The target is a regulatory protein from an unclassified Geomicrobium, possibly just one domain of it. The site is a patch of strands and loops with a helix at its edge, and the binder is a nanobody, numbered sequentially along its chain.

Target sequence: MNDKPTNIGFGNIVPGERIISIVHADSAPTKRIVQESKERKMCIDATNGRKTRSIILMDSNHVVLSAIHLRRSAIVLAMNKENI

Starting nanobody: QVQLQESGGGLVAAGGSLRLSCAASGNTSNIFEMGWYRQAPGKERELVASIITVGIINYADSVKGRFTISRDNAKNTVYLAMASLKPEDTAVYYCAASESLDLGDFRKNPKSIAYWGQGTQVTVSS

Here is the predicted structure of the unmutated complex.
């Protein structure tokens, strides 16, 4: 179980074990996921009004928008730490 | 209508601890974010800590490592465990609640926050 806190910008801390994945905000499929999450009131805006750079999928099916470029390698290292 | 009731304030010596509670009642089904603001005499209200239903937390820099926010979703109650208290923590502490999914709304402007408690005094003596 990964319980490392993850800073997603502007002081917002996400429990790392609740993150399913982090993807870049640059693709059309990503934009569709965000729009659908807004329609279902499942989109959490953590950007403080700035451009979305990362999209975080939570185990609760929420989509979290972050203005920080969050790297997959940081998530992979956290998920695999107990195997090393 | 949502009502917020704080408890747990009081007088405590520097270095001491207190635990604040805030219970939400009424039509609480749409409450997403809850947290604490504080206001010292002659100062504006400032964010202390907030937590949303899915566990995303925000702390003011001045309280990181000393204060812990937590939430019991079944009871619609938020708690603030305050440790290593300093005289500068002296303030009226207000519970606040919001239905907004924009986390910046809670932090940017107290006037945008929909629900407030009456406040509880915390006094830290030297």
């Amino acid at each position: 179980m990964n319980d490392k806190p993850t800073n997603i910008g502007f002081g917002n801390i996400v429990p790392g074990e609740r993150i399913i994945s982090i993807v870049h905000a640059d693709s059309a499929p990503t934009k569709r996921i965000v729009q659908e999450s807004k329609e279902r009131k499942m989109c959490i805006d953590a950007t403080n009004g700035r451009k979305t750079r990362s999209i975080i999928l939570m185990d609760s099916n929420h989509v979290v928008l972050s203005a920080i470029h969050l790297r997959r390698s940081a998530i992979v290292l956290a998920m695999n730490k107990e195997n090393i | 209508q949502v009502q917020l009731q704080e408890s747990g304030g009081g007088l405590v010596a520097a270095g001491g601890s207190l635990r604040l509670s805030c219970a939400a009642s009424g039509n609480t089904s749409n409450i997403f974010e809850m947290g604490w603001y504080r206001q010292a005499p002659g100062k504006e209200r400032e964010l202390v800590a907030s937590i949303i239903t899915v566990g995303i937390i925000n702390y003011a820099d001045s309280v990181k490592g000393r204060f812990t926010i937590s939430r019991d979703n079944a009871k619609n109650t938020v708690y603030l465990a305050m440790a290593s208290l300093k005289p500068e923590d002296t303030a009226v502490y207000y519970c606040a609640a919001s239905e907004s999914l924009d986390l910046g709304d809670f932090r940017k402007n107290p006037k945008s926050i929909a629900y407030w408690g009456q406040g509880t005094q915390v006094t830290v003596s030297s």

Every structure and binding outcome here is computed, and nothing has been measured. Each step mutates the nanobody and compares it with the working design, the best one so far.

## Step 1: Ile56 and Asn58

In CDR2, Ile56 packs on target Val14 and Val64, while Asn58 rests on target Gly11 and hydrogen-bonds to Asn12 and the Phe10 backbone. Should Ile56 to Thr with Asn58 to Asp bind worse?

Yes, far worse by prediction, so both are dropped. No reliable pose emerges. Thr offers less hydrophobic surface and Asp cannot donate a side-chain hydrogen bond, so either could be responsible.

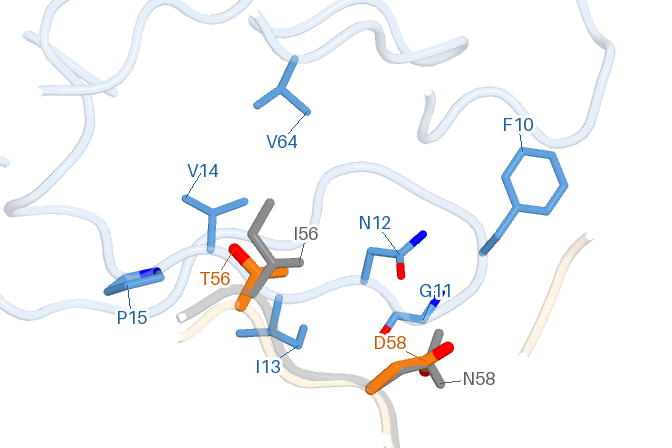
Ile56 to Thr and Asn58 to Asp, overlaid on the earlier pose near target Phe10, Asn12, Val14 and Val64, with old side chains gray, new ones orange and target residues blue. Each close-up shows one of several predicted models, with close polar atoms joined by dashes; the description keeps to bonds found in a majority of the models.

## Step 2: Val54

Val54 in CDR2 touches target His62, and its backbone hydrogen-bonds to Arg18. Can we change Val54 to Leu without losing predicted binding?

Yes, it should hold steady. Leu keeps both contacts and also reaches target Ile44, to no evident benefit. Val stays.

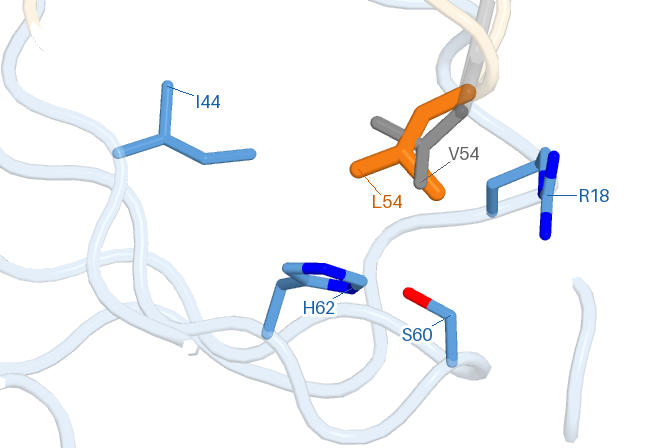
Val54 to Leu beside target Arg18, Ile44 and His62.

## Step 3: Gly55 and Ile56

Gly55 grazes target Ile13, Pro15 and Arg18, next to Ile56 on its two valines. Does Gly55 to Trp with Ile56 to Val retain less predicted affinity?

Yes, far less, and neither is kept. Trp spreads widely over the target, but Val56 misses target Val64 and binder Val54 loses its contacts. The bulky ring may displace the loop, or Val may be too short.

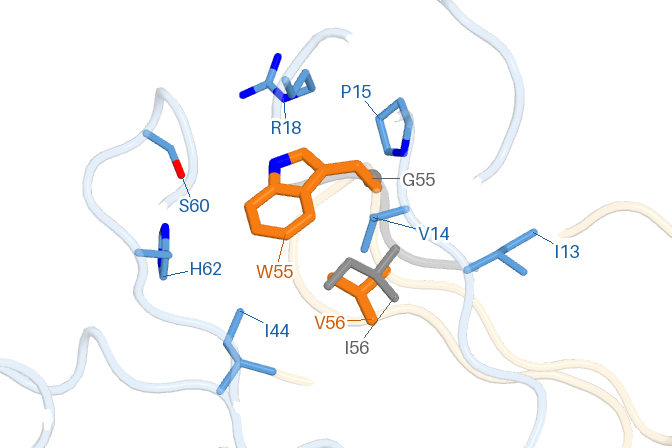
Gly55 to Trp and Ile56 to Val near target Val14, Pro15, Arg18 and His62.

## Step 4: Gly104 and Lys108

In CDR3, Gly104 brushes target Asp45 and Asn48, and Lys108 brushes Asn48. After Gly104 to Ala and Lys108 to Arg, does modelled binding go down?

No, it goes up, and both join the working design. Ala packs on target Asn48 while Arg remains peripheral. The added methyl may fill a small gap, though the pair shares the credit.

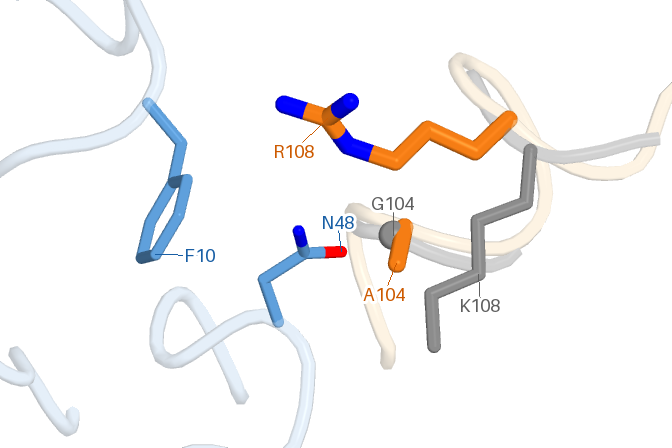
Gly104 to Ala and Lys108 to Arg near target Phe10 and Asn48.

## Step 5: Ile52 and Ala104

Ile52 in CDR2 leans on target Ile44, and Ala104 on Asn48. Would we expect Ile52 to Trp with Ala104 to Tyr to bind worse?

Yes, the prediction is far worse, so we discard them. Trp still meets target Ile44, and Tyr adds packing and hydrogen bonds around Phe10, Asn12 and Ala46. However, binder Phe32 leaves Ile44 and binder Asn58 loses its bond to Phe10, suggesting that the rings crowd the interface.

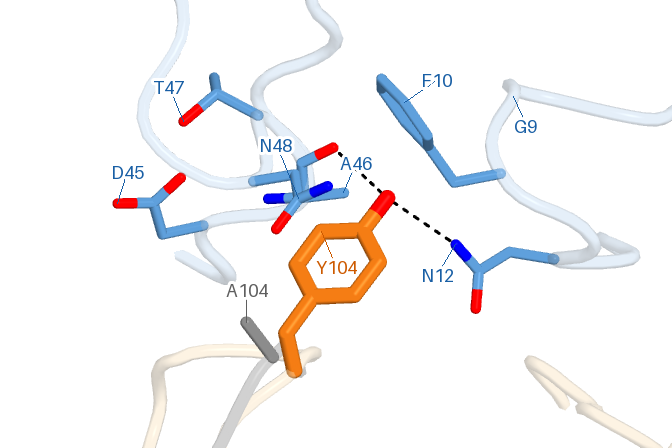
Ala104 to Tyr among target Phe10, Asn12, Ala46 and Asn48.

## Step 6: Ile57 and Arg107

Ile57 in CDR2 pairs backbone to backbone with target Ile13, and Arg107 in CDR3 hydrogen-bonds to the target's Phe10 backbone. Are Ile57 to Thr and Arg107 to Ala safe for predicted binding?

Yes, it should improve, and both carry forward. Thr preserves the pairing, Ala makes no lasting contact, and binder Leu103 gains target Asn12. Arg's bond appears dispensable, but which mutation helps is unresolved.

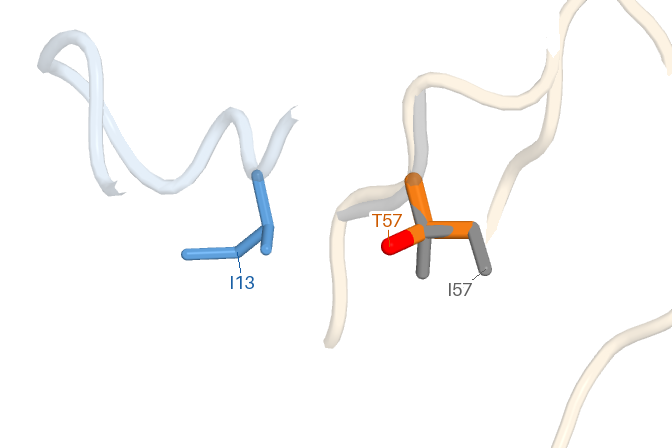
Ile57 to Thr beside target Ile13.

## Step 7: Ile56 and Leu101

Ile56 now touches target Asn12, Val14 and Val64. Leu101 in CDR3 packs on target Lys41 and pairs with the Asp45 backbone. Does Ile56 to Thr with Leu101 to Pro leave less computed affinity?

Yes, far less, and both are rejected. The model finds no dependable pose. Pro lacks a backbone NH and may distort the pairing, while Thr may weaken the hydrophobic packing.

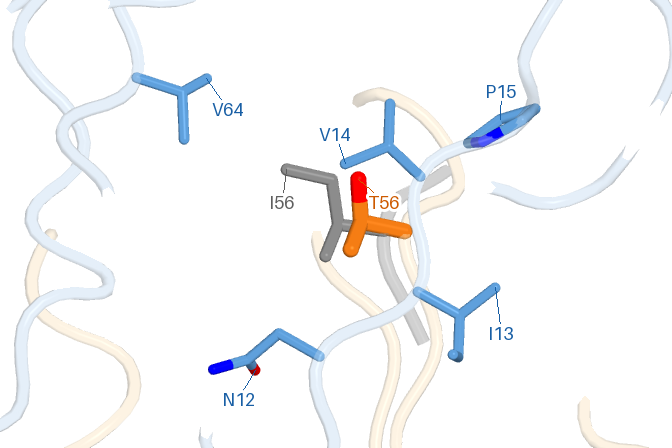
Ile56 to Thr, overlaid on the earlier pose near target Asn12, Val14 and Val64.

## Step 8: Phe32 and Asn58

Phe32 in CDR1 rests on target Ile44, and Asn58 bonds to target Phe10 and Asn12. With Phe32 to Trp and Asn58 to Asp, does predicted binding fall?

Yes, steeply, so neither stays. Again the pose is uncertain. Both variants containing Asp58 fare badly, hinting that the amide matters, although Trp could contribute here.

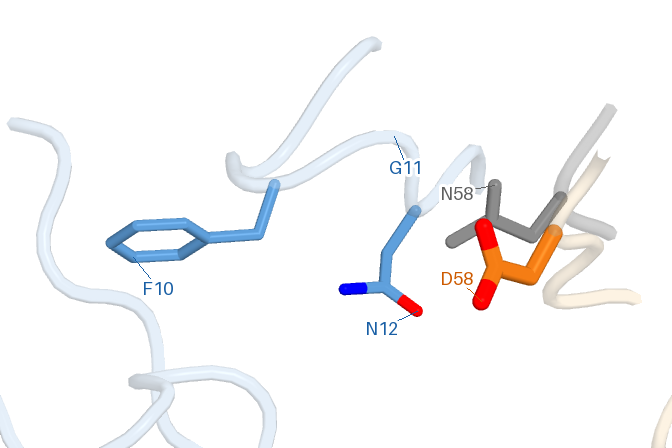
Asn58 to Asp near target Phe10, Gly11 and Asn12.

## Step 9: Leu103 and Arg108

Leu103 in CDR3 packs on target Asn12, Ile44 and Ala46 and pairs with the Asp45 backbone, while Arg108 skims Asn48. Should Leu103 to Val with Arg108 to His bind worse?

Yes, far worse in the model, and we drop both. Val keeps the pairing but loses target Asn12 and Ile44, whereas His stays marginal. The shorter reach at 103 is the likelier cause.

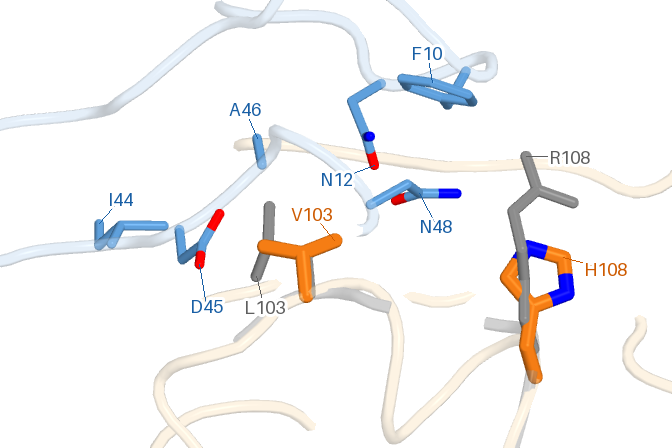
Leu103 to Val and Arg108 to His near target Asn12, Ile44, Ala46 and Asn48.

## Step 10: Asn58 and Leu101

Asn58 bonds to target Phe10 and Asn12, and Leu101 meets target Lys41 and Asp45. Can we make Asn58 to Gly and Leu101 to Met without a predicted loss?

No, binding likely drops, so both are set aside. Met keeps Leu's contacts and adds target Met42, but Gly only grazes Gly11. The missing hydrogen bonds probably explain the loss.

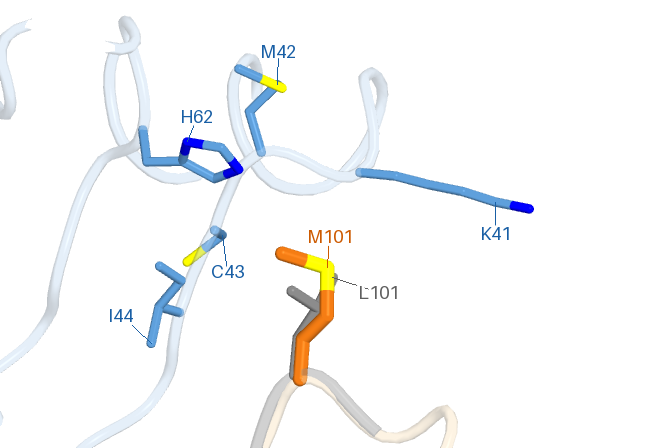
Leu101 to Met near target Lys41, Met42 and Ile44.

## Step 11: Ile52

Ile52 sits against target Ile44. Does Ile52 to Thr retain less predicted affinity?

No, it holds more, and Thr enters the working design. Thr itself has no stable target contact, but binder Ile56 shifts from target Asn12 to Ile44, and binder Val54 reaches Met58. A smaller residue may let CDR2 settle onto this hydrophobic patch.

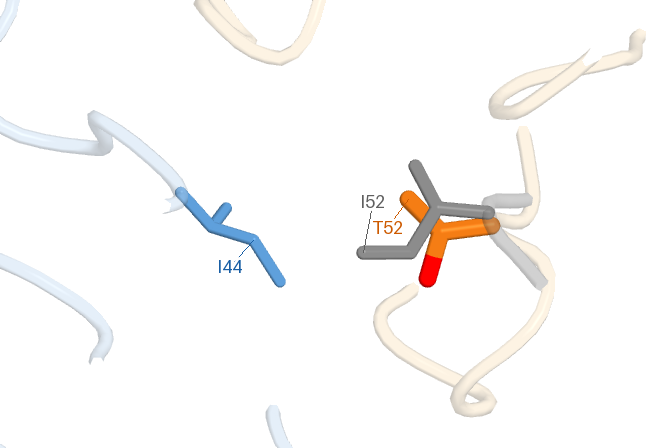
Ile52 to Thr near target Ile44.

## Step 12: Thr53 and Asp102

Thr53 in CDR2 brushes target Arg18, and Asp102 in CDR3 lies against the like-charged target Asp45. After Thr53 to Met and Asp102 to Tyr, does computed binding decline?

No, it stays level, and the working design stands. Met remains peripheral. Tyr removes the like charge, packs on target Asp45 and Asn48 and bonds to the Gly49 backbone. Binder Leu101 loses target Lys41, perhaps offsetting those gains.

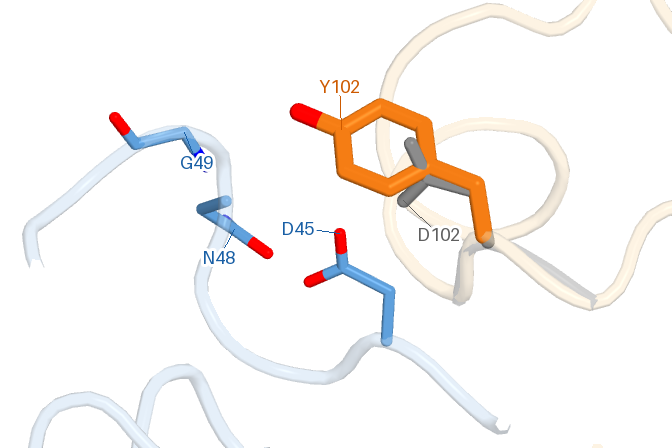
Asp102 to Tyr beside target Asp45, Asn48 and Gly49.

## Step 13: Leu103 and Ala104

Leu103 spans target Asn12, Ile44 and Ala46, and Ala104 meets Asn48. Would we expect Leu103 to Ile with Ala104 to Pro to bind worse?

Yes, it is predicted to, so neither is kept. Ile preserves Leu's contacts, but Pro leaves target Asn48 and binder Asp102 stops packing on Asp45. The rigid Pro may reshape the loop.

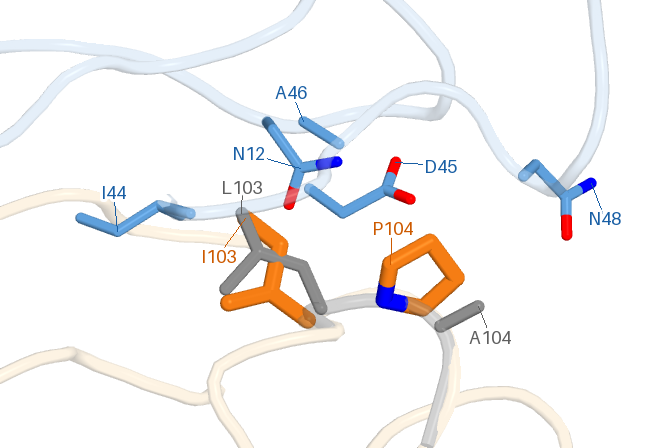
Leu103 to Ile and Ala104 to Pro near target Ile44, Asp45 and Asn48.

## Step 14: Thr53 and Gly55

Both residues lightly touch target Arg18, and Gly55 also skims Ile13 and Pro15. Can we make Thr53 to Glu and Gly55 to Phe and keep predicted binding?

Yes, it should hold steady, though neither is adopted. Glu finds no lasting partner. Phe packs on target Arg18, possibly compensating as binder Val54 loses Arg18 and Met58.

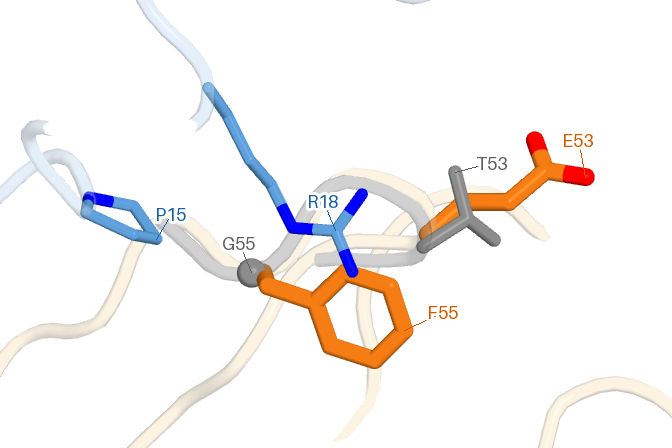
Thr53 to Glu and Gly55 to Phe near target Pro15 and Arg18.

## Step 15: Phe32

Phe32 packs on target Ile44. Does Phe32 to Tyr retain less modelled affinity?

No, about the same, and Phe stays. Tyr only brushes target Lys41, suggesting that this ring's contact with Ile44 is not essential.

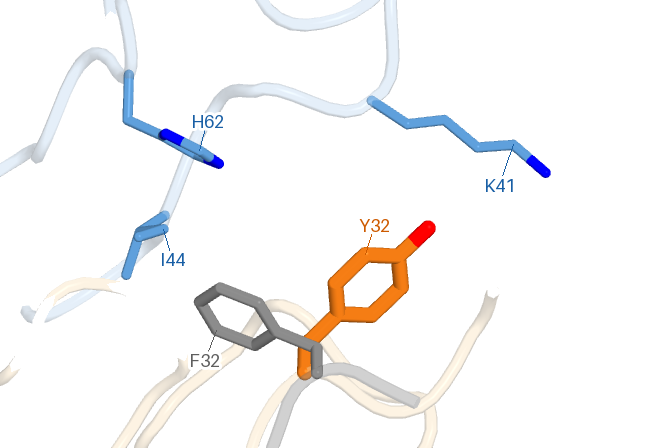
Phe32 to Tyr near target Lys41 and Ile44.

## Step 16: Gly55

Gly55 skims target Ile13, Pro15 and Arg18. After Gly55 to Gln, does predicted binding go down?

No, it stays level, and Gly remains. Gln packs on target Pro15, so this position seems to have room for a side chain without needing one.

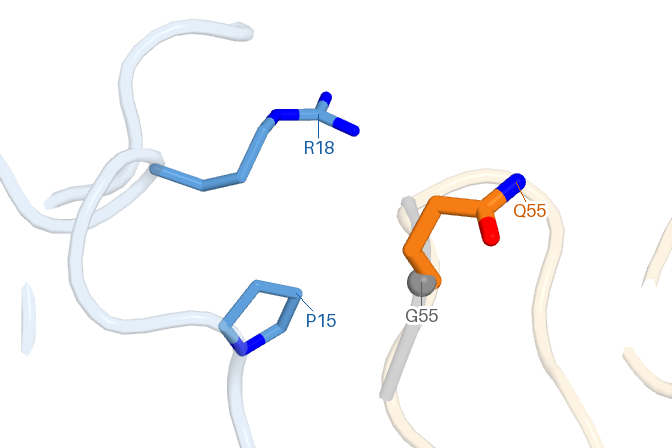
Gly55 to Gln beside target Pro15 and Arg18.

## What the target wants

The best design comes from step 11 and carries Ile52 to Thr, Ile57 to Thr, Gly104 to Ala, Arg107 to Ala and Lys108 to Arg. It is predicted to bind far better than the start, with a confidently modelled interface.

Final nanobody: QVQLQESGGGLVAAGGSLRLSCAASGNTSNIFEMGWYRQAPGKERELVASITTVGITNYADSVKGRFTISRDNAKNTVYLAMASLKPEDTAVYYCAASESLDLADFARNPKSIAYWGQGTQVTVSS

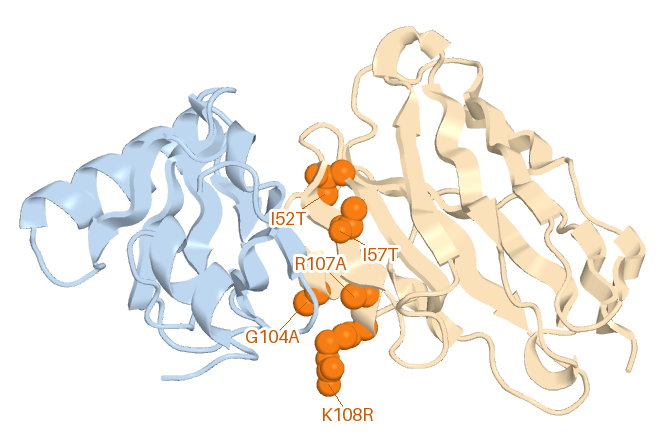
The final complex, with the target pale blue, the binder pale orange and side chains changed from the start as orange spheres.

The predictions favor two backbone anchors: binder 57 against target Ile13, and binder 101 and 103 against target Asp45. Around them, they favor hydrophobic Ile56 on target Val14, Ile44 and Val64, the Asn58 amide bonding to target Phe10 and Asn12, and a leucine-sized residue at 103 reaching target Ile44. Small residues suit binder 52 and 104, while 32, 53, 54, 55 and 102 tolerate some variation.

The predictions caution against shortening 56 or 103, replacing Asn58, putting Pro at 101 or 104, and adding Trp at 32, 52 or 55 or Tyr at 104. These warnings all come from paired mutations, so individual blame is uncertain. Extra contacts alone do not bring better predicted binding here, especially when they displace existing ones.